The target is a winged helix DNA-binding domain-containing protein.

Target sequence: MSDPQVPPALDKEIHHPTRLTVAAFLSGCAEAEFSAVRDYCGVSDSVLSKTVTALEKAGYVSVRKGYFGKRPRTWLSLTFTGRRALAAHLAALEQIAGAARRAGAEGAPPEA

Starting antibody Fv, with the heavy chain (HC) and light chain (LC) each numbered sequentially: VH: QVQLVESGPGRVKPSQTLSLTCTVSGDSISGLTSEWNWIRQPAGKELEWIGRINFLGFTFYNPSLKSRVTISVDRSKNEFSLTLNSVTAADTAVYFCGRALLAGGLEYWGQGTLVTVSS VL: AIQMTQSPSTLSASVGDRVTITCRASQDISLWLAWYQQKPGKAPKLLIYDASTLQSGVPTRFSGSGSGTEFTLTISSLQPDDFASYYCQQDRGPITFGRGTKVEIK

Predicted complex (target, then binder):
Amino acid sequence: MSDPQVPPALDKEIHHPTRLTVAAFLSGCAEAEFSAVRDYCGVSDSVLSKTVTALEKAGYVSVRKGYFGKRPRTWLSLTFTGRRALAAHLAALEQIAGAARRAGAEGAPPEA
Amino acid sequence: QVQLVESGPGRVKPSQTLSLTCTVSGDSISGLTSEWNWIRQPAGKELEWIGRINFLGFTFYNPSLKSRVTISVDRSKNEFSLTLNSVTAADTAVYFCGRALLAGGLEYWGQGTLVTVSS
Amino acid sequence: AIQMTQSPSTLSASVGDRVTITCRASQDISLWLAWYQQKPGKAPKLLIYDASTLQSGVPTRFSGSGSGTEFTLTISSLQPDDFASYYCQQDRGPITFGRGTKVEIK
Repeated sequence: MSDPQVPPALDKEIHHPTRLTVAAFLSGCAEAEFSAVRDYCGVSDSVLSKTVTALEKAGYVSVRKGYFGKRPRTWLSLTFTGRRALAAHLAALEQIAGAARRAGAEGAPPEA
Repeated sequence: QVQLVESGPGRVKPSQTLSLTCTVSGDSISGLTSEWNWIRQPAGKELEWIGRINFLGFTFYNPSLKSRVTISVDRSKNEFSLTLNSVTAADTAVYFCGRALLAGGLEYWGQGTLVTVSS
Repeated sequence: AIQMTQSPSTLSASVGDRVTITCRASQDISLWLAWYQQKPGKAPKLLIYDASTLQSGVPTRFSGSGSGTEFTLTISSLQPDDFASYYCQQDRGPITFGRGTKVEIK
């Protein structure tokens, strides 16, 4: 490693409040029903559907359709690639936050 | 050098509640990539995952235990806890707390604490 | 729940032997598999995650392979420190572990 100052790379497909929240929720589940994800995120069906479409196109979310009785049901899961991408994105965010805290601490008056 | 230490009673009576705390040092309980787990192992038997809590406070539980389990975090003390209700002799085990990185394995484990359920 | 079938349950080997332990998942778990070593009275130690990624600080004689439903842990040349029990673990669904493989001195 020749330069520890190389800036971390954020994943543009994940770096959006709703996309990040959906990916993070799914990271702890094998699958989650669409309505459960919607209710957690506090968004409309339309907004969640667009979010899921974007994450699916990125290869980060898988969509499984089925039925419970007569009602259609949609289940969402994070793909292996999506889980790795989320982990890398969160690590990058933590690196950025850590660097900011160090810079702030270096600028603080002694014994302030 | 992340360290995890389990604490709690070594003996719990049947039908009572088992409560354990994991104290974390060398890392923040609030880390974005960290998942905080409880695992148990009865003597000479298989490891059994109990559940975990992630950085958003989401809890995920083993379906066989879900009705009896609560995992929570105390960020001010840098601790996370396990509550298991209505215990029986089948809950006698060594209990471990563990930290996994998201998309990684359980990289850090506590030393384990034996909990015996008996009259 | 996803069941992990681990074989053999016990394996006798000598220092220097190539040791292979297998783990089969009851359904496709992609690459969401980890391997652990456990010695009596101790917590498990992570060896491999994501099926084949070696954890930092783990000797290179340990390797993992496989995907989907079939996975293998290999110790290329067994050392005295390697006599222990080994467990696989999946994280595609609610975490489950294999029953373990005890590697004993021959």

Every structure and outcome here comes from computation rather than measurement.

## Variant 1: HC L32I

With HC L32I, predicted binding to the target drops. The leucine, in CDR-H1, rests against target L90 and E94 and makes a backbone hydrogen bond to E94. The isoleucine variant cannot be placed reliably. Isoleucine branches closer to the backbone, so shape may matter here as well as hydrophobicity. The starting design remains the baseline.

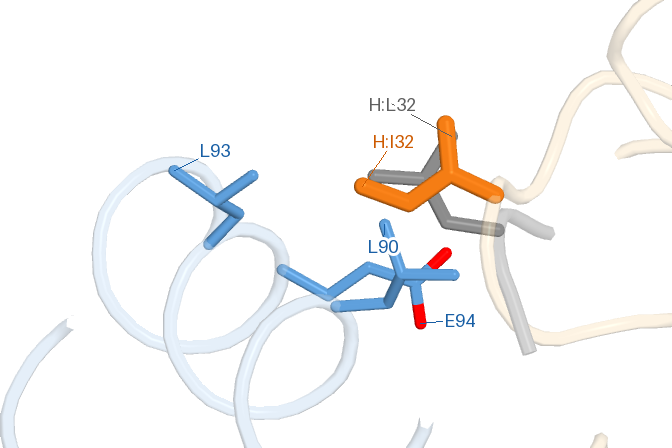
HC L32I near target L90, L93 and E94, with the old side chain gray, the new one orange and target residues blue. These views use one predicted model apiece and draw its polar contacts as dashes; the text goes by what most predictions agree on, which may be fewer bonds.

## Variant 2: HC T33Y + LC L31F

The HC T33Y + LC L31F variant is predicted to engage the target far less strongly than the baseline. HC T33 contacts target L90 and A91, while LC L31, in CDR-L1, meets target F80. With both rings introduced, no dependable binding geometry emerges. Crowding is plausible, but either swap could be responsible.

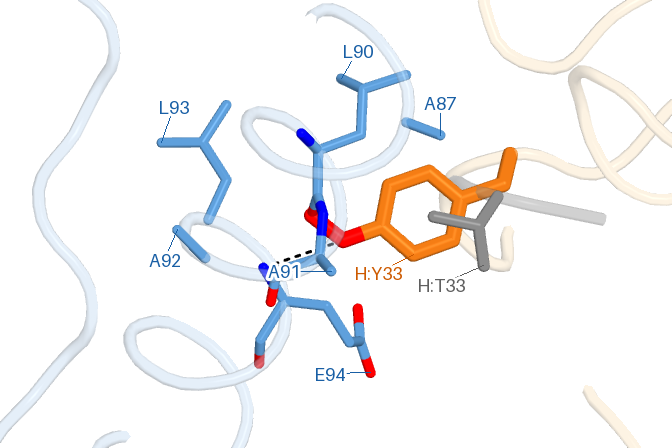
HC T33Y near target A87, L90, A91 and E94.

## Variant 3: HC T33R

Between the baseline and HC T33R, the better predicted binder is the variant. Arginine keeps the contact with target L90 and trades A91 for A87. Its long, flexible stem may suit this nonpolar stretch of helix; no salt bridge appears for its charged tip. HC T33R joins the baseline.

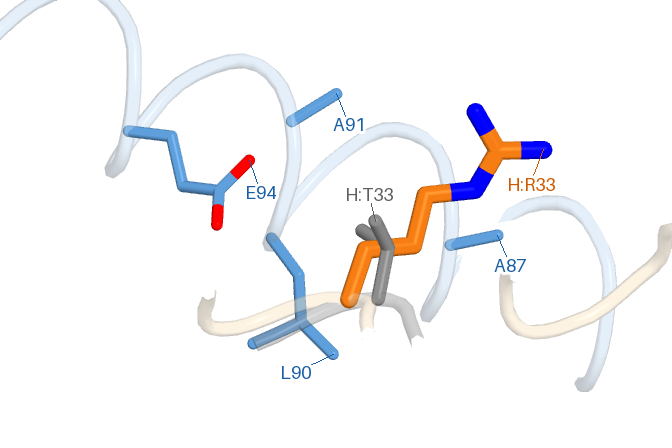
HC T33R beside target A87, L90, A91 and E94.

## Variant 4: LC L31D

Predicted binding falls sharply with LC L31D. Leucine lies against target F80, whereas the aspartate variant has no trustworthy placement. A likely cost is putting a negative charge, which prefers water, beside an aromatic ring.

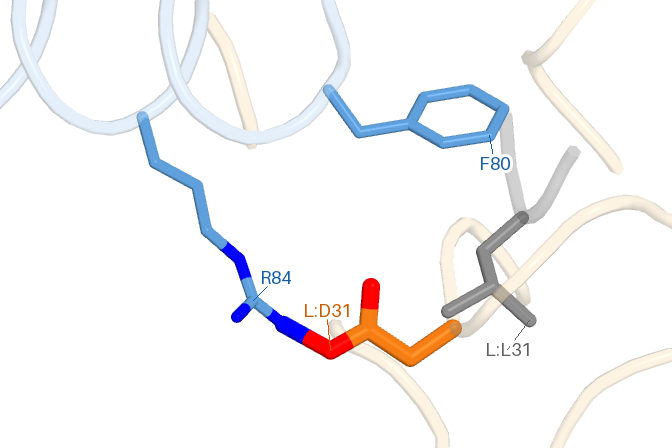
LC L31D with target F80 and R84.

## Variant 5: HC R52G

The HC R52G variant is expected to bind much more weakly than the baseline. This CDR-H2 arginine only grazes target S27 and G28, yet with glycine the model of the complex becomes uncertain. Such light contacts do not explain the loss. The arginine may help support the antibody's own loops.

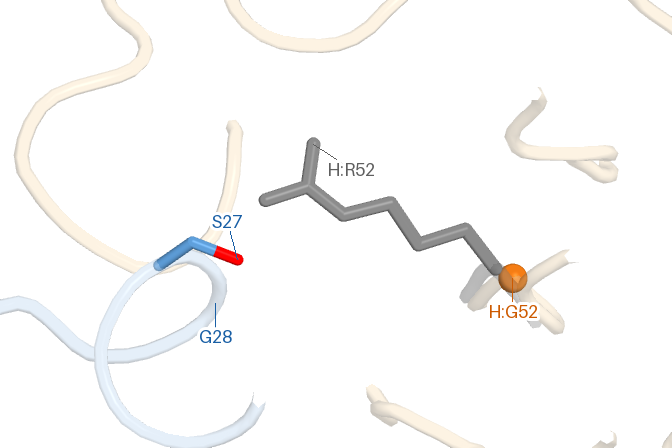
HC R52G, overlaid on the baseline pose, near target S27 and G28.

## Variant 6: HC L32G + HC R33G

Of the baseline and HC L32G + HC R33G, the baseline is by far the better predicted binder. There, HC L32 contacts target L93 and E94, and HC R33 covers A87 and L90. The glycines remove both side chains and leave the binding arrangement unresolved. Lost packing and a looser loop could each contribute.

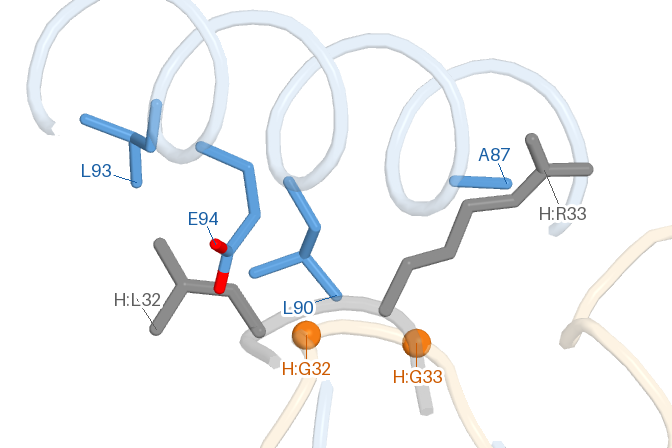
HC L32G + HC R33G with target A87, L90, L93 and E94.

## Variant 7: HC R33F

Given HC R33F, computed binding drops steeply. Arginine's packing against target A87 and L90 gives way to an uncertain fit. Hydrophobicity alone seems insufficient: a rigid ring may be unable to follow the helix as a slender chain can.

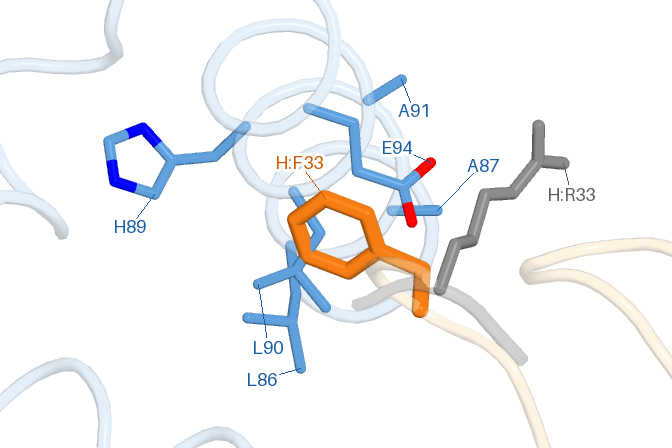
HC R33F, overlaid on the baseline pose, near target A87, H89, L90 and A91.

## Variant 8: HC R52S

The HC R52S variant is modelled as holding the target far less tightly than the baseline. The arginine's glancing contacts with target S27 and G28 again explain little, and the variant lacks a reliable pose. Since serine fares like glycine, glycine's unusual flexibility is unlikely to be the whole cause.

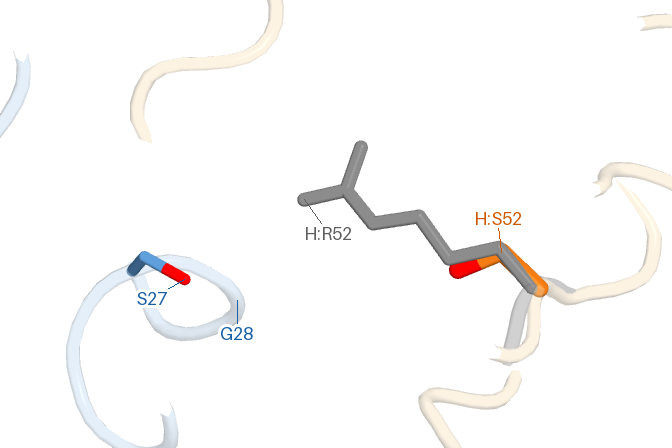
HC R52S, overlaid on the baseline pose, beside target S27 and G28.

## Variant 9: HC G31Y + LC L31N

Between the baseline and HC G31Y + LC L31N, the prediction favors the variant. In CDR-H1, glycine hardly reaches target E94, while tyrosine packs against it. LC N31 retains the contact with target F80, and LC D50, in CDR-L2, gains a salt bridge to target R83. The added tyrosine surface may help, but neither swap is tested alone. Both enter the baseline.

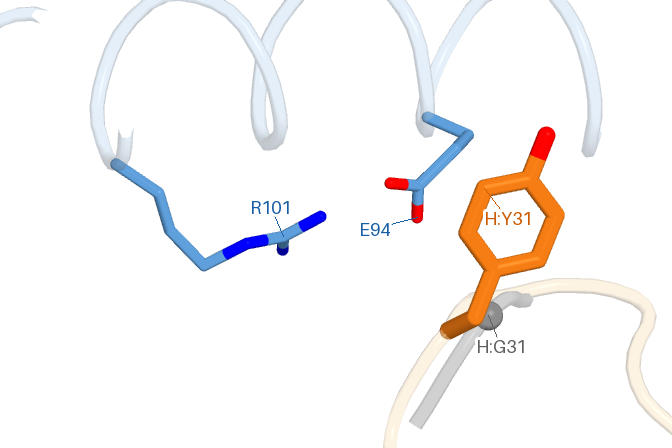
HC G31Y with target E94 and R101.

## Variant 10: LC N31I

With LC N31I, predicted binding stays about level. Both side chains contact target F80. Around target R83, LC D91 gains a backbone hydrogen bond, while the LC D50 salt bridge and HC A103 packing disappear. These changes may offset one another. The baseline keeps asparagine.

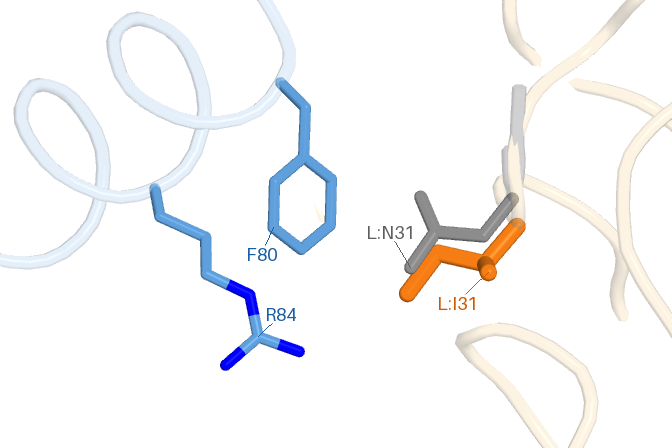
LC N31I near target F80 and R84.

## Variant 11: HC L102V

The HC L102V variant is predicted to engage the target less strongly than the baseline. This CDR-H3 leucine spans target S27, L86 and A87, linking two helical segments. Valine, one carbon shorter, reaches only A87, which suggests that length matters here.

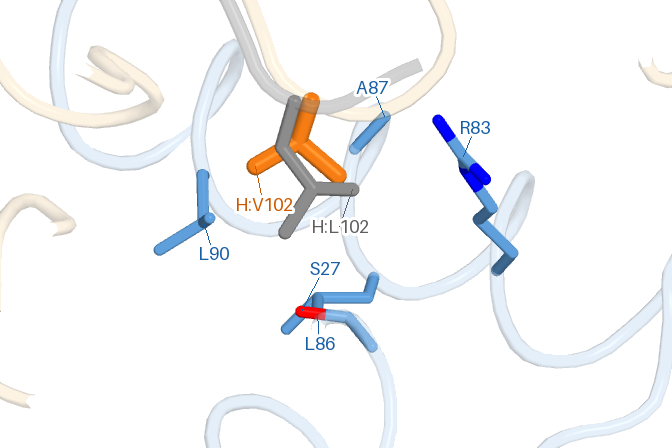
HC L102V among target S27, R83, L86, A87 and L90.

## Variant 12: HC R33Y + HC A103Y

Of the baseline and HC R33Y + HC A103Y, the baseline is expected to bind much better. HC R33 lies along target A87 and L90, and the small HC A103, in CDR-H3, sits against target R83. The double tyrosine variant yields no convincing arrangement. Either ring might be too bulky, and their effects cannot be separated.

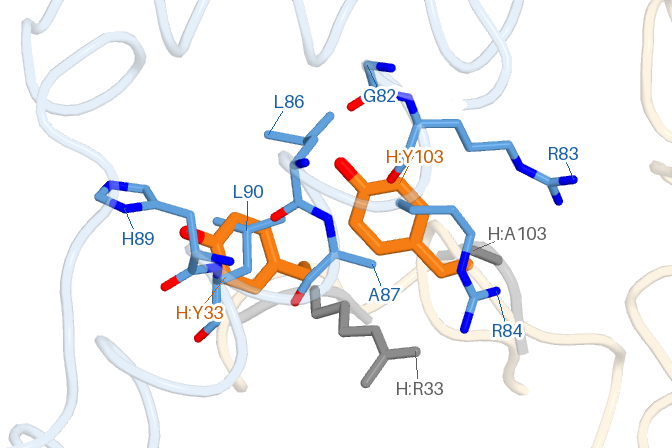
HC R33Y + HC A103Y, overlaid on the baseline pose, near target R83, R84, A87 and L90.

## Variant 13: LC W32F

Predicted binding rises with LC W32F. The smaller CDR-L1 ring preserves tryptophan's contacts with target F80 and R83. LC D91 gains packing and a backbone hydrogen bond with R83, while LC D50 loses its salt bridge to R83 and comes to rest against F80. Phenylalanine may let its neighbors settle closer to the target. The swap joins the baseline.

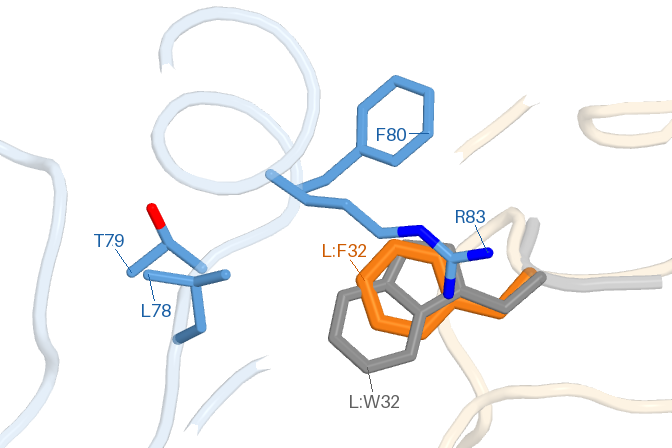
LC W32F with target L78, T79, F80 and R83.

## Variant 14: LC D91E + LC G93T

The LC D91E + LC G93T variant is computed to bind far more weakly than the baseline. Both positions lie in CDR-L3. Glutamate keeps the salt bridge to target R83 but loses aspartate's packing and backbone hydrogen bond. Glycine skims target C29 and A30, whereas threonine finds no consistent partner.

Elsewhere, LC R92 loses its hydrogen bond to target L78, and HC F58 and HC F60 lose target T21 and F25, respectively. New contacts from HC R33 to target A91 and HC L102 to target R83 apparently do not compensate. The pair seems to shift the wider interface, though neither swap can be singled out.

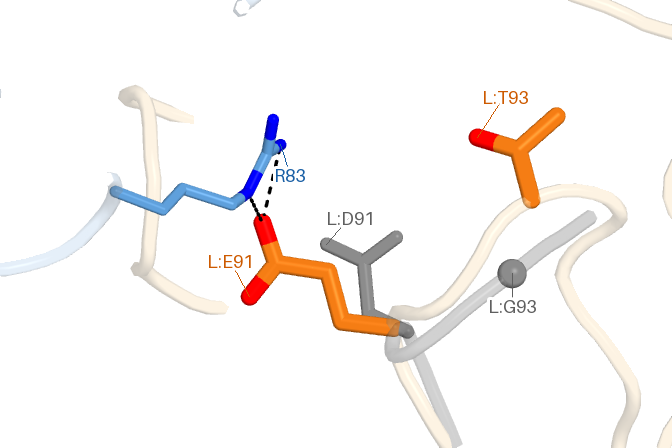
LC D91E + LC G93T near target R83, with the baseline binder overlaid on the variant's pose.

## Variant 15: LC R92L

Between the baseline and LC R92L, the prediction strongly favors the baseline. This CDR-L3 arginine makes a hydrogen bond to the backbone of target L78. A leucine side chain cannot do that, which may be why the variant has no well-defined placement.

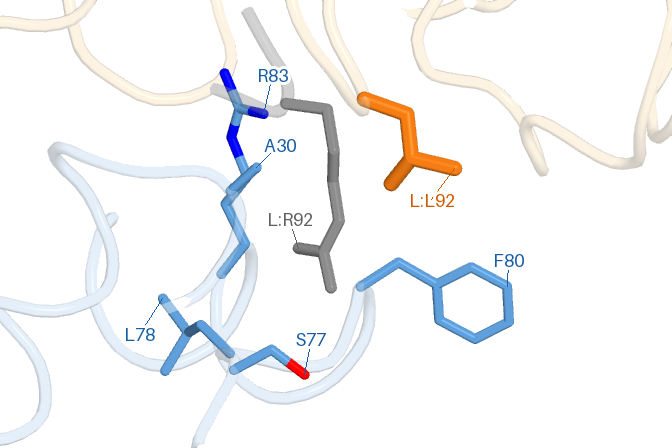
LC R92L near target A30, S77, L78, F80 and R83.

## Variant 16: HC R33L + HC R52L

With HC R33L + HC R52L, modelled binding falls a long way. The swaps replace one arginine lying against target A87 and L90 and another brushing S27 and G28, and the resulting complex is uncertain. Both positions are sensitive to earlier single swaps, so either could account for the loss.

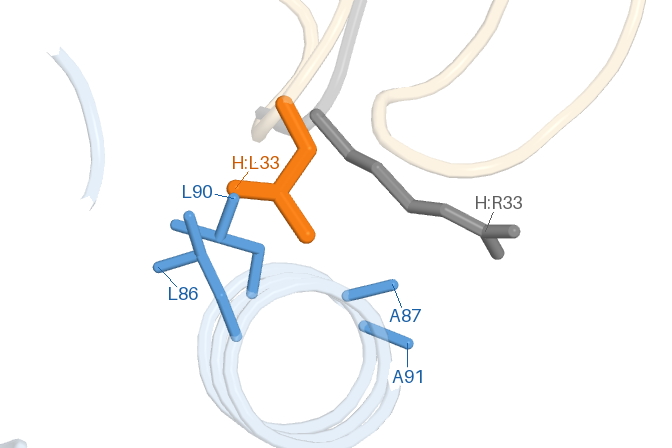
HC R33L, overlaid on the baseline pose, with target L86, A87, L90 and A91.

## Variant 17: HC L32Y

The HC L32Y variant is predicted to engage the target much less strongly than the baseline. Tyrosine contacts target L90, A91 and E94, but gives up leucine's packing against L93 and its backbone hydrogen bond to E94. HC F58 also loses target T21, and LC D91 no longer packs against target R83. The larger ring may push the antibody out of alignment, and the baseline keeps leucine.

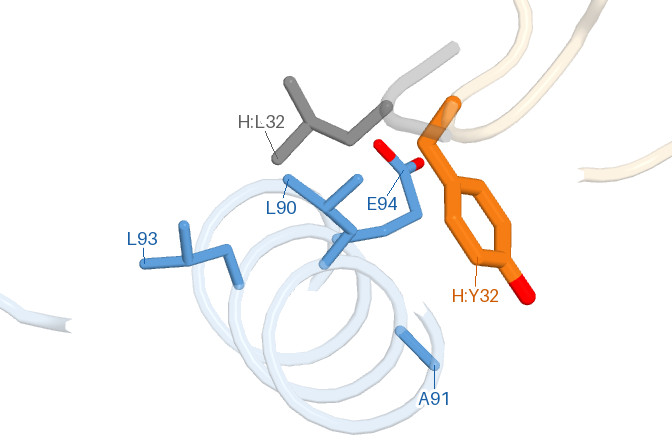
HC L32Y beside target L90, A91, L93 and E94.

## The resulting design

The best design carries HC G31Y + HC T33R + LC L31N + LC W32F. It is predicted to bind far better than the start, and its interface is modelled with confidence.

Final sequence: VH: QVQLVESGPGRVKPSQTLSLTCTVSGDSISYLRSEWNWIRQPAGKELEWIGRINFLGFTFYNPSLKSRVTISVDRSKNEFSLTLNSVTAADTAVYFCGRALLAGGLEYWGQGTLVTVSS VL: AIQMTQSPSTLSASVGDRVTITCRASQDISNFLAWYQQKPGKAPKLLIYDASTLQSGVPTRFSGSGSGTEFTLTISSLQPDDFASYYCQQDRGPITFGRGTKVEIK

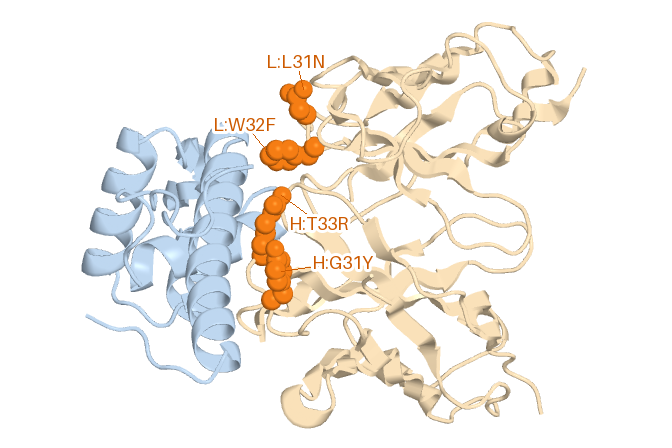
The whole final complex, with the target pale blue, the binder pale orange and side chains that differ from the start as orange spheres.

Along the target helix from L86 to E94, the predictions favor side chains with reach and a close fit. These are leucine at HC 32, with its backbone hydrogen bond to E94, arginine at HC 33 against A87 and L90, and leucine at HC 102 reaching across to S27. Tyrosine at HC 31 adds contact with E94, though its benefit is seen only in a pair. HC F55 covers target L90, while HC F58 and HC F60 meet the patch around target F25; none of these three is varied.

Around target F80 and R83, the predictions prefer phenylalanine to tryptophan at LC 32. They support keeping aspartate at LC 91 for R83 and arginine at LC 92 for the L78 backbone. LC 31 accepts asparagine or isoleucine about equally.

The predictions argue against aspartate at LC 31, isoleucine or tyrosine at HC 32, an aromatic ring at HC 33 and a shorter side chain at HC 102. They also disfavor shrinking HC R52, however little of the target it appears to touch.